Reshaping a minibinder against chemosensory protein 18

The target was chemosensory protein 18 from the tea green leafhopper, Matsumurasca onukii. This was its sequence: MMKSTLYILACLLAASSGTQQKQNLDPSPAQADMFLQDREFMTHQLNCVVGSGSCDAIGNVLKDAVVEVLSNNCAKCTAKQQNTSNHVLSYVRQHYPTYYTTIQNMYAKPLPTRGG

The starting binder had 75 residues, and this was its sequence: SPSSSEAERRRRKIQMLRLLMQIIAQFIAQLIAERANGGDDDDDDDDDDDLLRDLIIHYDRAAKKVERLEKRLQQ

The site on the target was mostly helical. It offered hydrophobic side chains, including Leu25, Met34, Phe35, Ile58 and Val61, along with the acidic Asp38, Glu40 and Asp56. The binder met it with two helices, the first supplying most of the contacts.

Each step made one or two changes to the best binder so far, which I will call the parent. Every structure was predicted, and every effect came from comparing computed interfaces, with nothing measured.

We begin with Ile32Lys, after which predicted binding moved far downward from the parent's. The binder's Ile32, in the first helix, had only grazed the target's Ala10, yet with lysine there the binder could not be placed reliably. A charge may have been unwelcome beside this hydrophobic stretch of the target.

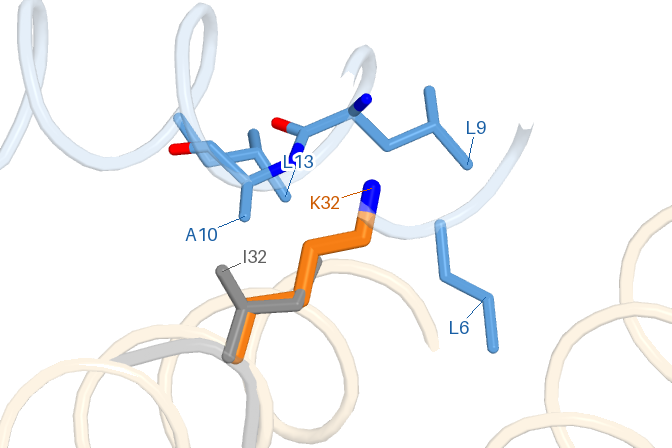
Ile32Lys is laid onto the parent's pose, with the old side chain gray, the new one orange, and target Leu6, Leu9, Ala10 and Leu13 blue. Dashes in these pictures mark polar contacts in a single prediction; the text follows the consensus of the predictions, so the two can differ.

Introducing Ile32Glu brought a large decline in predicted binding. Again a light touch on the target's Ala10 gave way to an uncertain complex. Since both charges fared badly, the likelier trouble was charge of any sign in an oily neighborhood.

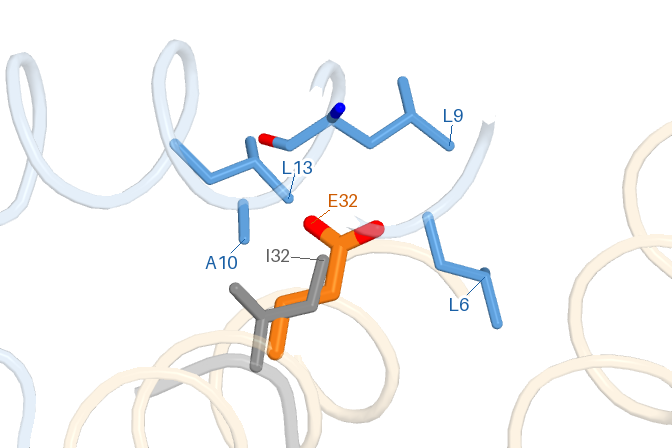
Ile32Glu is laid onto the parent's pose beside target Leu6, Leu9, Ala10 and Leu13.

The Phe27Leu variant outperformed the parent in modelled binding. Phenylalanine, on the binder's first helix, had rested against the target's Val61. Leucine kept that contact and added the target's Leu25, while the binder's Gln26 picked up the target's Asn24. A smaller, more flexible side chain perhaps settled in more easily than the ring. This variant became the parent.

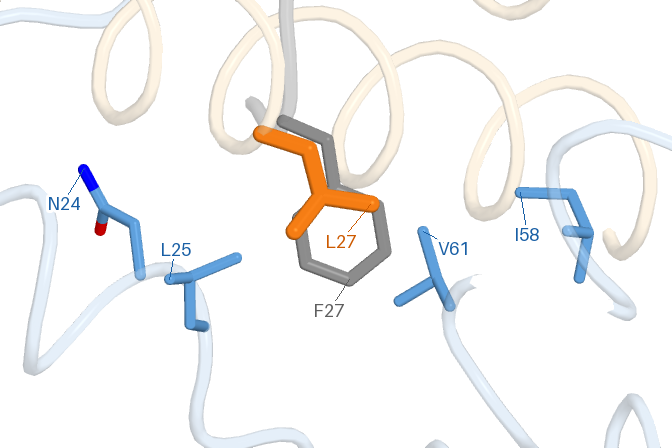
Phe27Leu is shown with target Asn24, Leu25, Ile58 and Val61.

In the prediction, Arg12Tyr rendered the binder far less sticky toward the target. This first-helix arginine had merely brushed the target's Gln37, but the variant had no convincing placement. So faint a contact does not explain the loss.

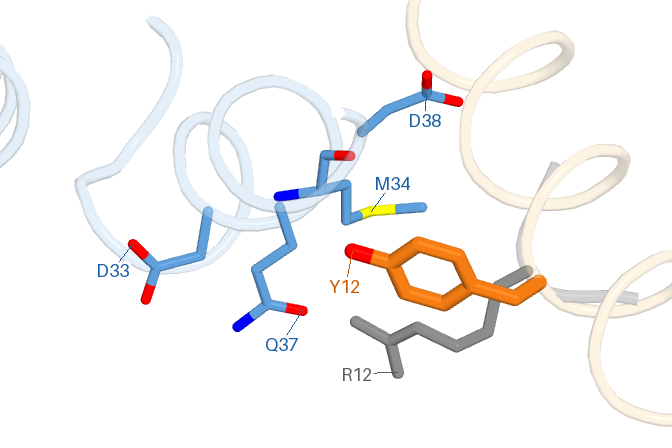
Arg12Tyr is overlaid on the parent's pose near target Asp33, Met34, Gln37 and Asp38.

Where Leu20Val was made, computed affinity fell steeply. From the first helix, the binder's Leu20 had bridged the target's Phe35 and Ile58, and with valine no dependable complex emerged. Valine is shorter and branches close to the backbone, so it may have been unable to reach both.

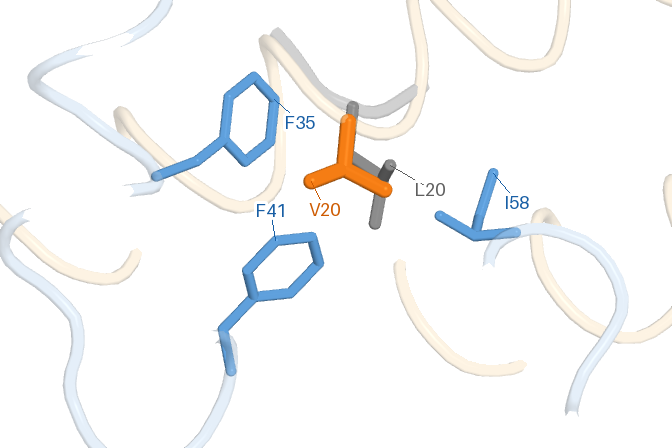
Leu20Val is laid onto the parent's pose with target Phe35, Phe41 and Ile58.

Versus the parent, Leu19Tyr + Asp49Asn was predicted to be the weaker binder. Tyrosine kept leucine's first-helix packing against the target's Gln31, Met34 and Phe35, and added a hydrogen bond to that glutamine. In the second helix, however, neutral asparagine gave up aspartate's salt bridge to the target's Lys3. The binder's Leu27 also lost the target's Val61. Those losses may have outweighed the new bond, though neither change was tested alone.

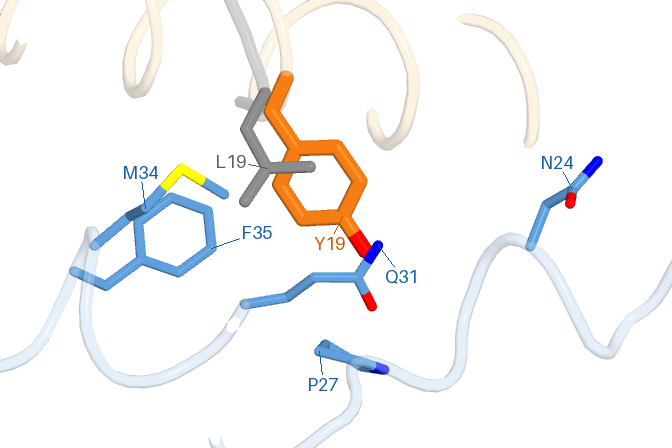
Leu19Tyr is shown among target Asn24, Pro27, Gln31, Met34 and Phe35.

Per the model, binding after Met16Tyr + Gln30His moved sharply downward. On the binder's first helix, Met16 had nestled among the target's Met34, Phe35, Asp38 and Phe41, and the glutamine had leaned on the target's Leu25. The variant found no clear position. A rigid ring might fit poorly where methionine could bend, but the histidine could also have been responsible.

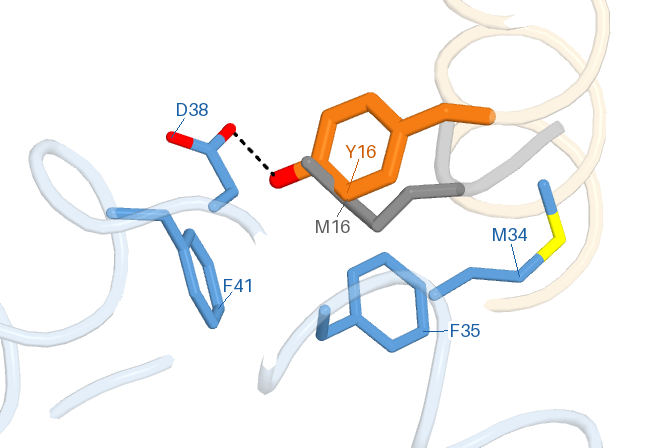
Met16Tyr is shown with target Met34, Phe35, Asp38 and Phe41.

Introducing Ala25Leu gave essentially no shift in expected binding. This first-helix alanine had no lasting contact, and leucine only skimmed the target's Leu13. The added bulk apparently buried too little to matter, and the parent stayed.

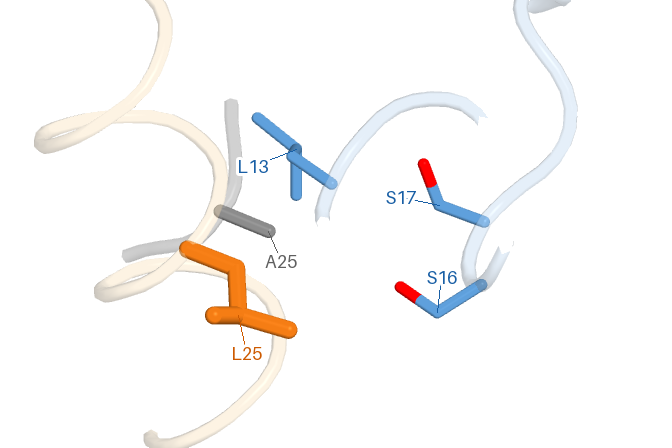
Ala25Leu appears beside target Leu13, Ser16 and Ser17.

The Leu27Ile variant roughly paralleled the parent in predicted binding. Leucine had touched the target's Leu25 and Val61, whereas isoleucine held no consistent contact, and the binder's Gln26 let go of the target's Asn24. That hints that the earlier gain here owed more to removing the ring than to leucine's own contacts. Leucine was retained.

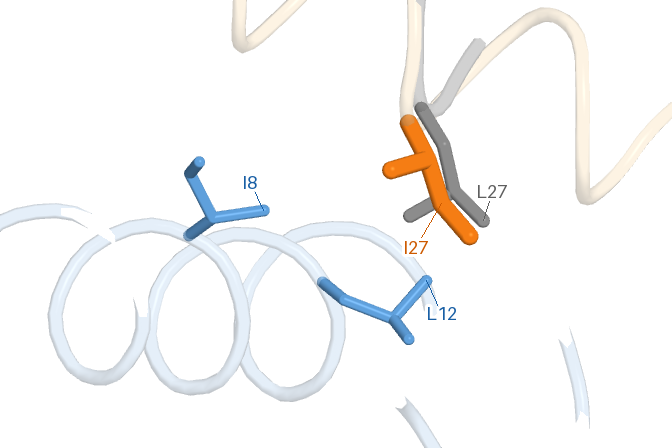
Leu27Ile is shown near target Ile8 and Leu12, with the parent laid onto the new pose.

As modelled, Lys13Asn left the binder much less sticky. The first-helix lysine had formed salt bridges with the target's Asp38 and Glu40, and without it the binder's placement became doubtful. Short, neutral asparagine cannot make those charge pairs, which probably accounts for the drop.

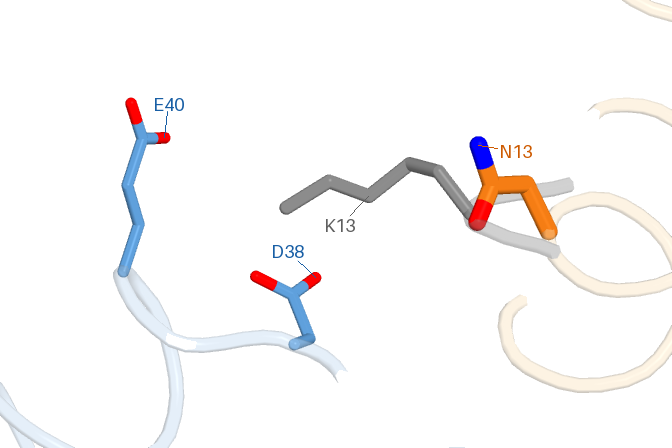
Lys13Asn is shown with target Asp38 and Glu40.

Where Met16Val + Ala36Ile was made, predicted affinity slipped a long way. Valine still touched the target's Met34 and Phe35, but lost methionine's contacts with the target's Asp38 and Phe41, and the binder shifted. Binder position 36, farther along the first helix, had no stable partner before or after. Lost reach at 16 is the natural suspect, although the pair cannot prove it.

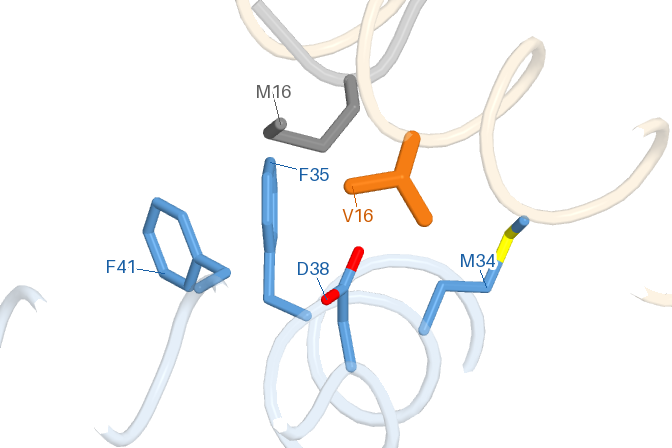
Met16Val appears among target Met34, Phe35, Asp38 and Phe41.

Against the parent, Leu19His + Ile28Phe was expected to be by far the weaker binder. The leucine had lain against the target's Gln31, Met34 and Phe35, and the isoleucine, on the same helix, against the target's Ala10. No trustworthy arrangement was found for the variant. Polarity at the first position, bulk at the second, or both could have spoiled the packing.

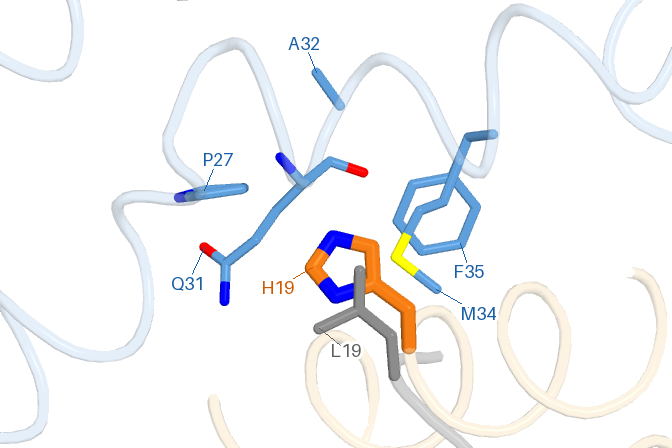
Leu19His is overlaid on the parent's pose with target Pro27, Gln31, Ala32, Met34 and Phe35.

After Gln26Ala, modelled binding moved neither up nor down to speak of. The first-helix glutamine had rested on the target's Asn24, and alanine rested on the target's Leu25 instead. The long polar side chain seemed dispensable, but the change was not carried forward.

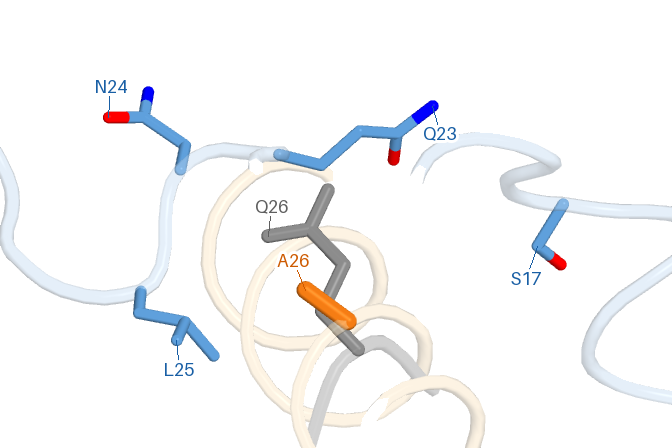
Gln26Ala is shown near target Ser17, Gln23, Asn24 and Leu25.

Introducing Lys13Met + Gln30Leu produced a steep decline in computed binding. The parent's lysine had paired with the target's Asp38 and Glu40, and its glutamine had met the target's Leu25; the variant could not be positioned with any assurance. Methionine has roughly lysine's length without its charge. Taken with Lys13Asn, this suggested that the charge mattered, though Gln30Leu may have contributed.

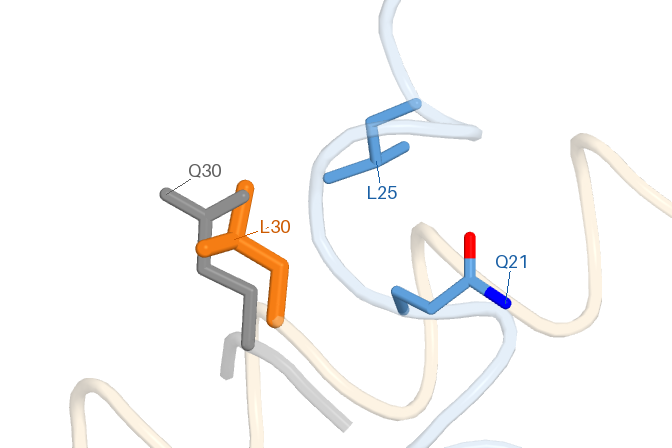
Gln30Leu appears beside target Gln21 and Leu25.

The Leu20Phe + Ala29Phe variant greatly underperformed the parent in predicted binding. The leucine had contacted the target's Phe35 and Ile58, and the alanine the target's Ala14. With two new rings on the first helix, the complex was left unresolved. Crowding at either position is a plausible cause.

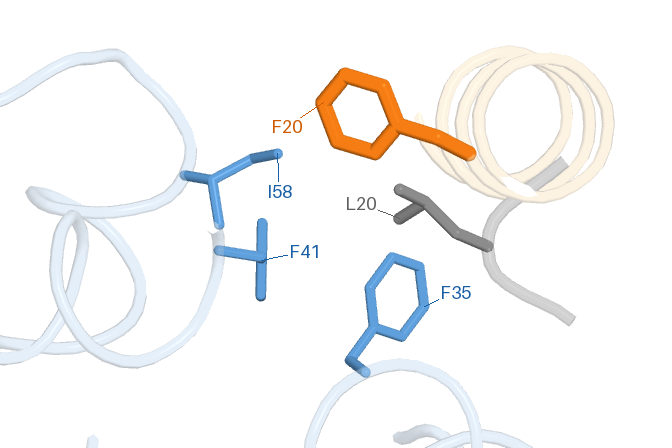
Leu20Phe is shown with target Phe35, Phe41 and Ile58.

In the calculation, Ile32Val made the binder less sticky. In this parent, isoleucine sat against the target's Ala10, while valine touched the target's Tyr7 and Cys11 as well, so the contacts do not explain the decline. It was milder than with either charged residue, consistent with a preference for hydrophobic side chains here.

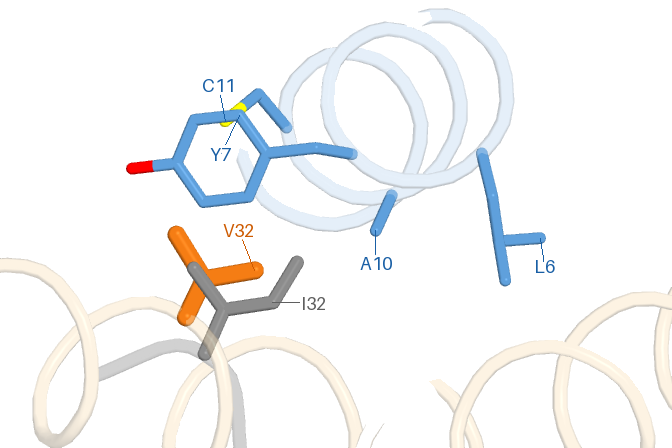
Ile32Val appears among target Leu6, Tyr7, Ala10 and Cys11.

Where Arg12Leu + Leu55Val was made, expected affinity dropped heavily. The arginine had lightly touched the target's Gln37, and the second-helix leucine had lain on the target's Ala57. The variant had no reliable docking position. Both replacements of the binder's Arg12 had now accompanied large losses, but valine, a poorer helix former than leucine, could have shared the blame here.

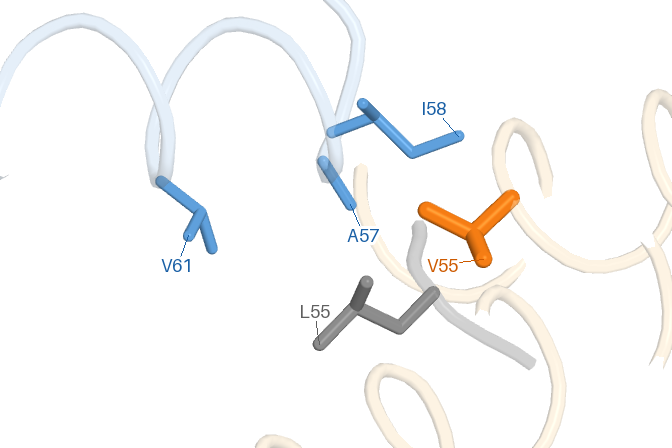
Leu55Val is shown with target Ala57, Ile58 and Val61.

Versus the parent, Ile23Phe + His58Gln was predicted to be the stronger binder. In the first helix, isoleucine had touched the target's Phe35, whereas phenylalanine lay against the target's Leu25 and Pro27, good nonpolar partners for a ring. In the second helix, glutamine kept histidine's packing on the target's Asp56 and Ile58. It also formed hydrogen bonds to that aspartate and to the target's backbone at Ala57 and Ile58, as suits a flexible amide that can both donate and accept.

The binder shifted too, its Leu20 gaining the target's Phe41 and its Leu27 losing the target's Val61. Either change, or the two together, could have produced the gain, and both went into the new parent.

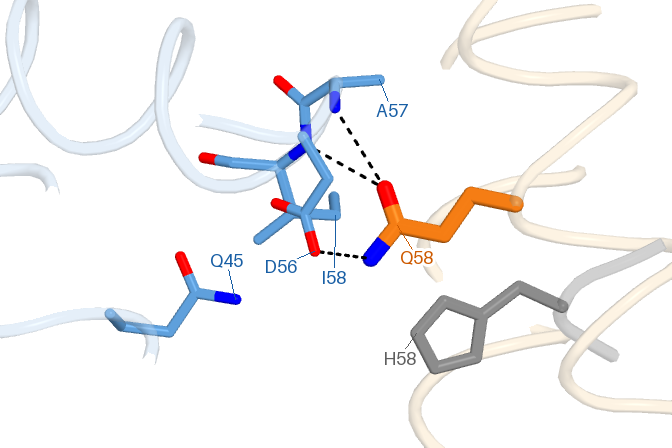
His58Gln is shown with target Gln45, Asp56, Ala57 and Ile58.

Per the model, binding after Leu55Ala stayed about level. Leucine's contact with the target's Ala57 dwindled to a graze. The binder's Leu27 regained the target's Val61, while the binder's Met16 lost the target's Met34, and these may have offset each other. A large side chain at binder position 55 seemed unnecessary in this parent, but the change was not kept.

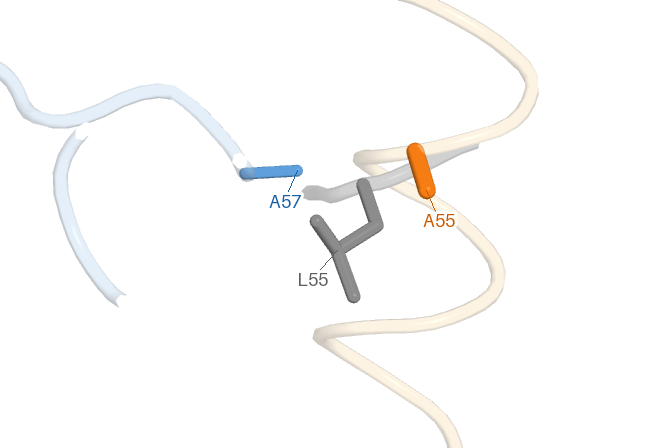
Leu55Ala appears beside target Ala57.

The best design overall therefore carried Phe27Leu + Ile23Phe + His58Gln. It was predicted to bind far better than the starting binder, and its interface was modelled with confidence. This was its sequence: SPSSSEAERRRRKIQMLRLLMQFIAQLIAQLIAERANGGDDDDDDDDDDDLLRDLIIQYDRAAKKVERLEKRLQQ

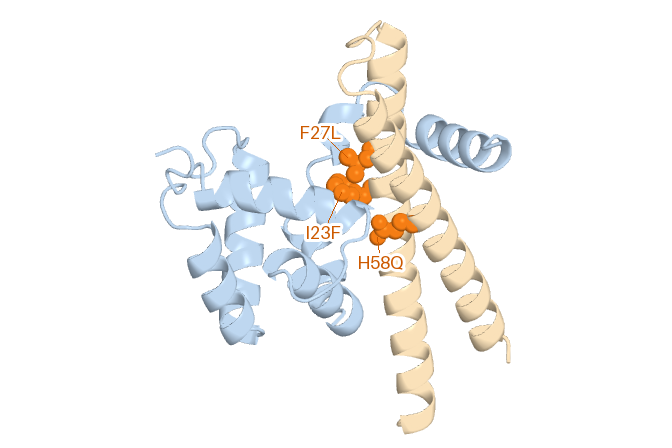
The whole final complex shows the target in pale blue and the binder in pale orange, with Ile23Phe, Phe27Leu and His58Gln as orange spheres.

So what did this target want from a binder? The predictions favored a hydrophobic face on the first helix, with the binder's Met16, Leu19 and Leu20 gathered around the target's Phe35 and reaching the target's Met34, Phe41 and Ile58. Beside them, they favored a positive charge, the binder's Lys13, facing the target's Asp38 and Glu40. At binder position 27, an aliphatic side chain was preferred to phenylalanine. A ring at binder position 23, against the target's Leu25 and Pro27, was favored together with a second-helix glutamine at 58 that hydrogen bonded to the target from Asp56 to Ile58.

Binder positions 25, 26 and 55 each tolerated a single change, without predicted benefit. The predictions argued against charging or shortening the binder's Ile32, shortening its Leu20, neutralizing its Lys13 or, for less evident reasons, replacing its Arg12. On the weaker evidence of paired changes, they also favored keeping the binder's Met16 long and flexible, and keeping rings out of its positions 16, 19 and 20.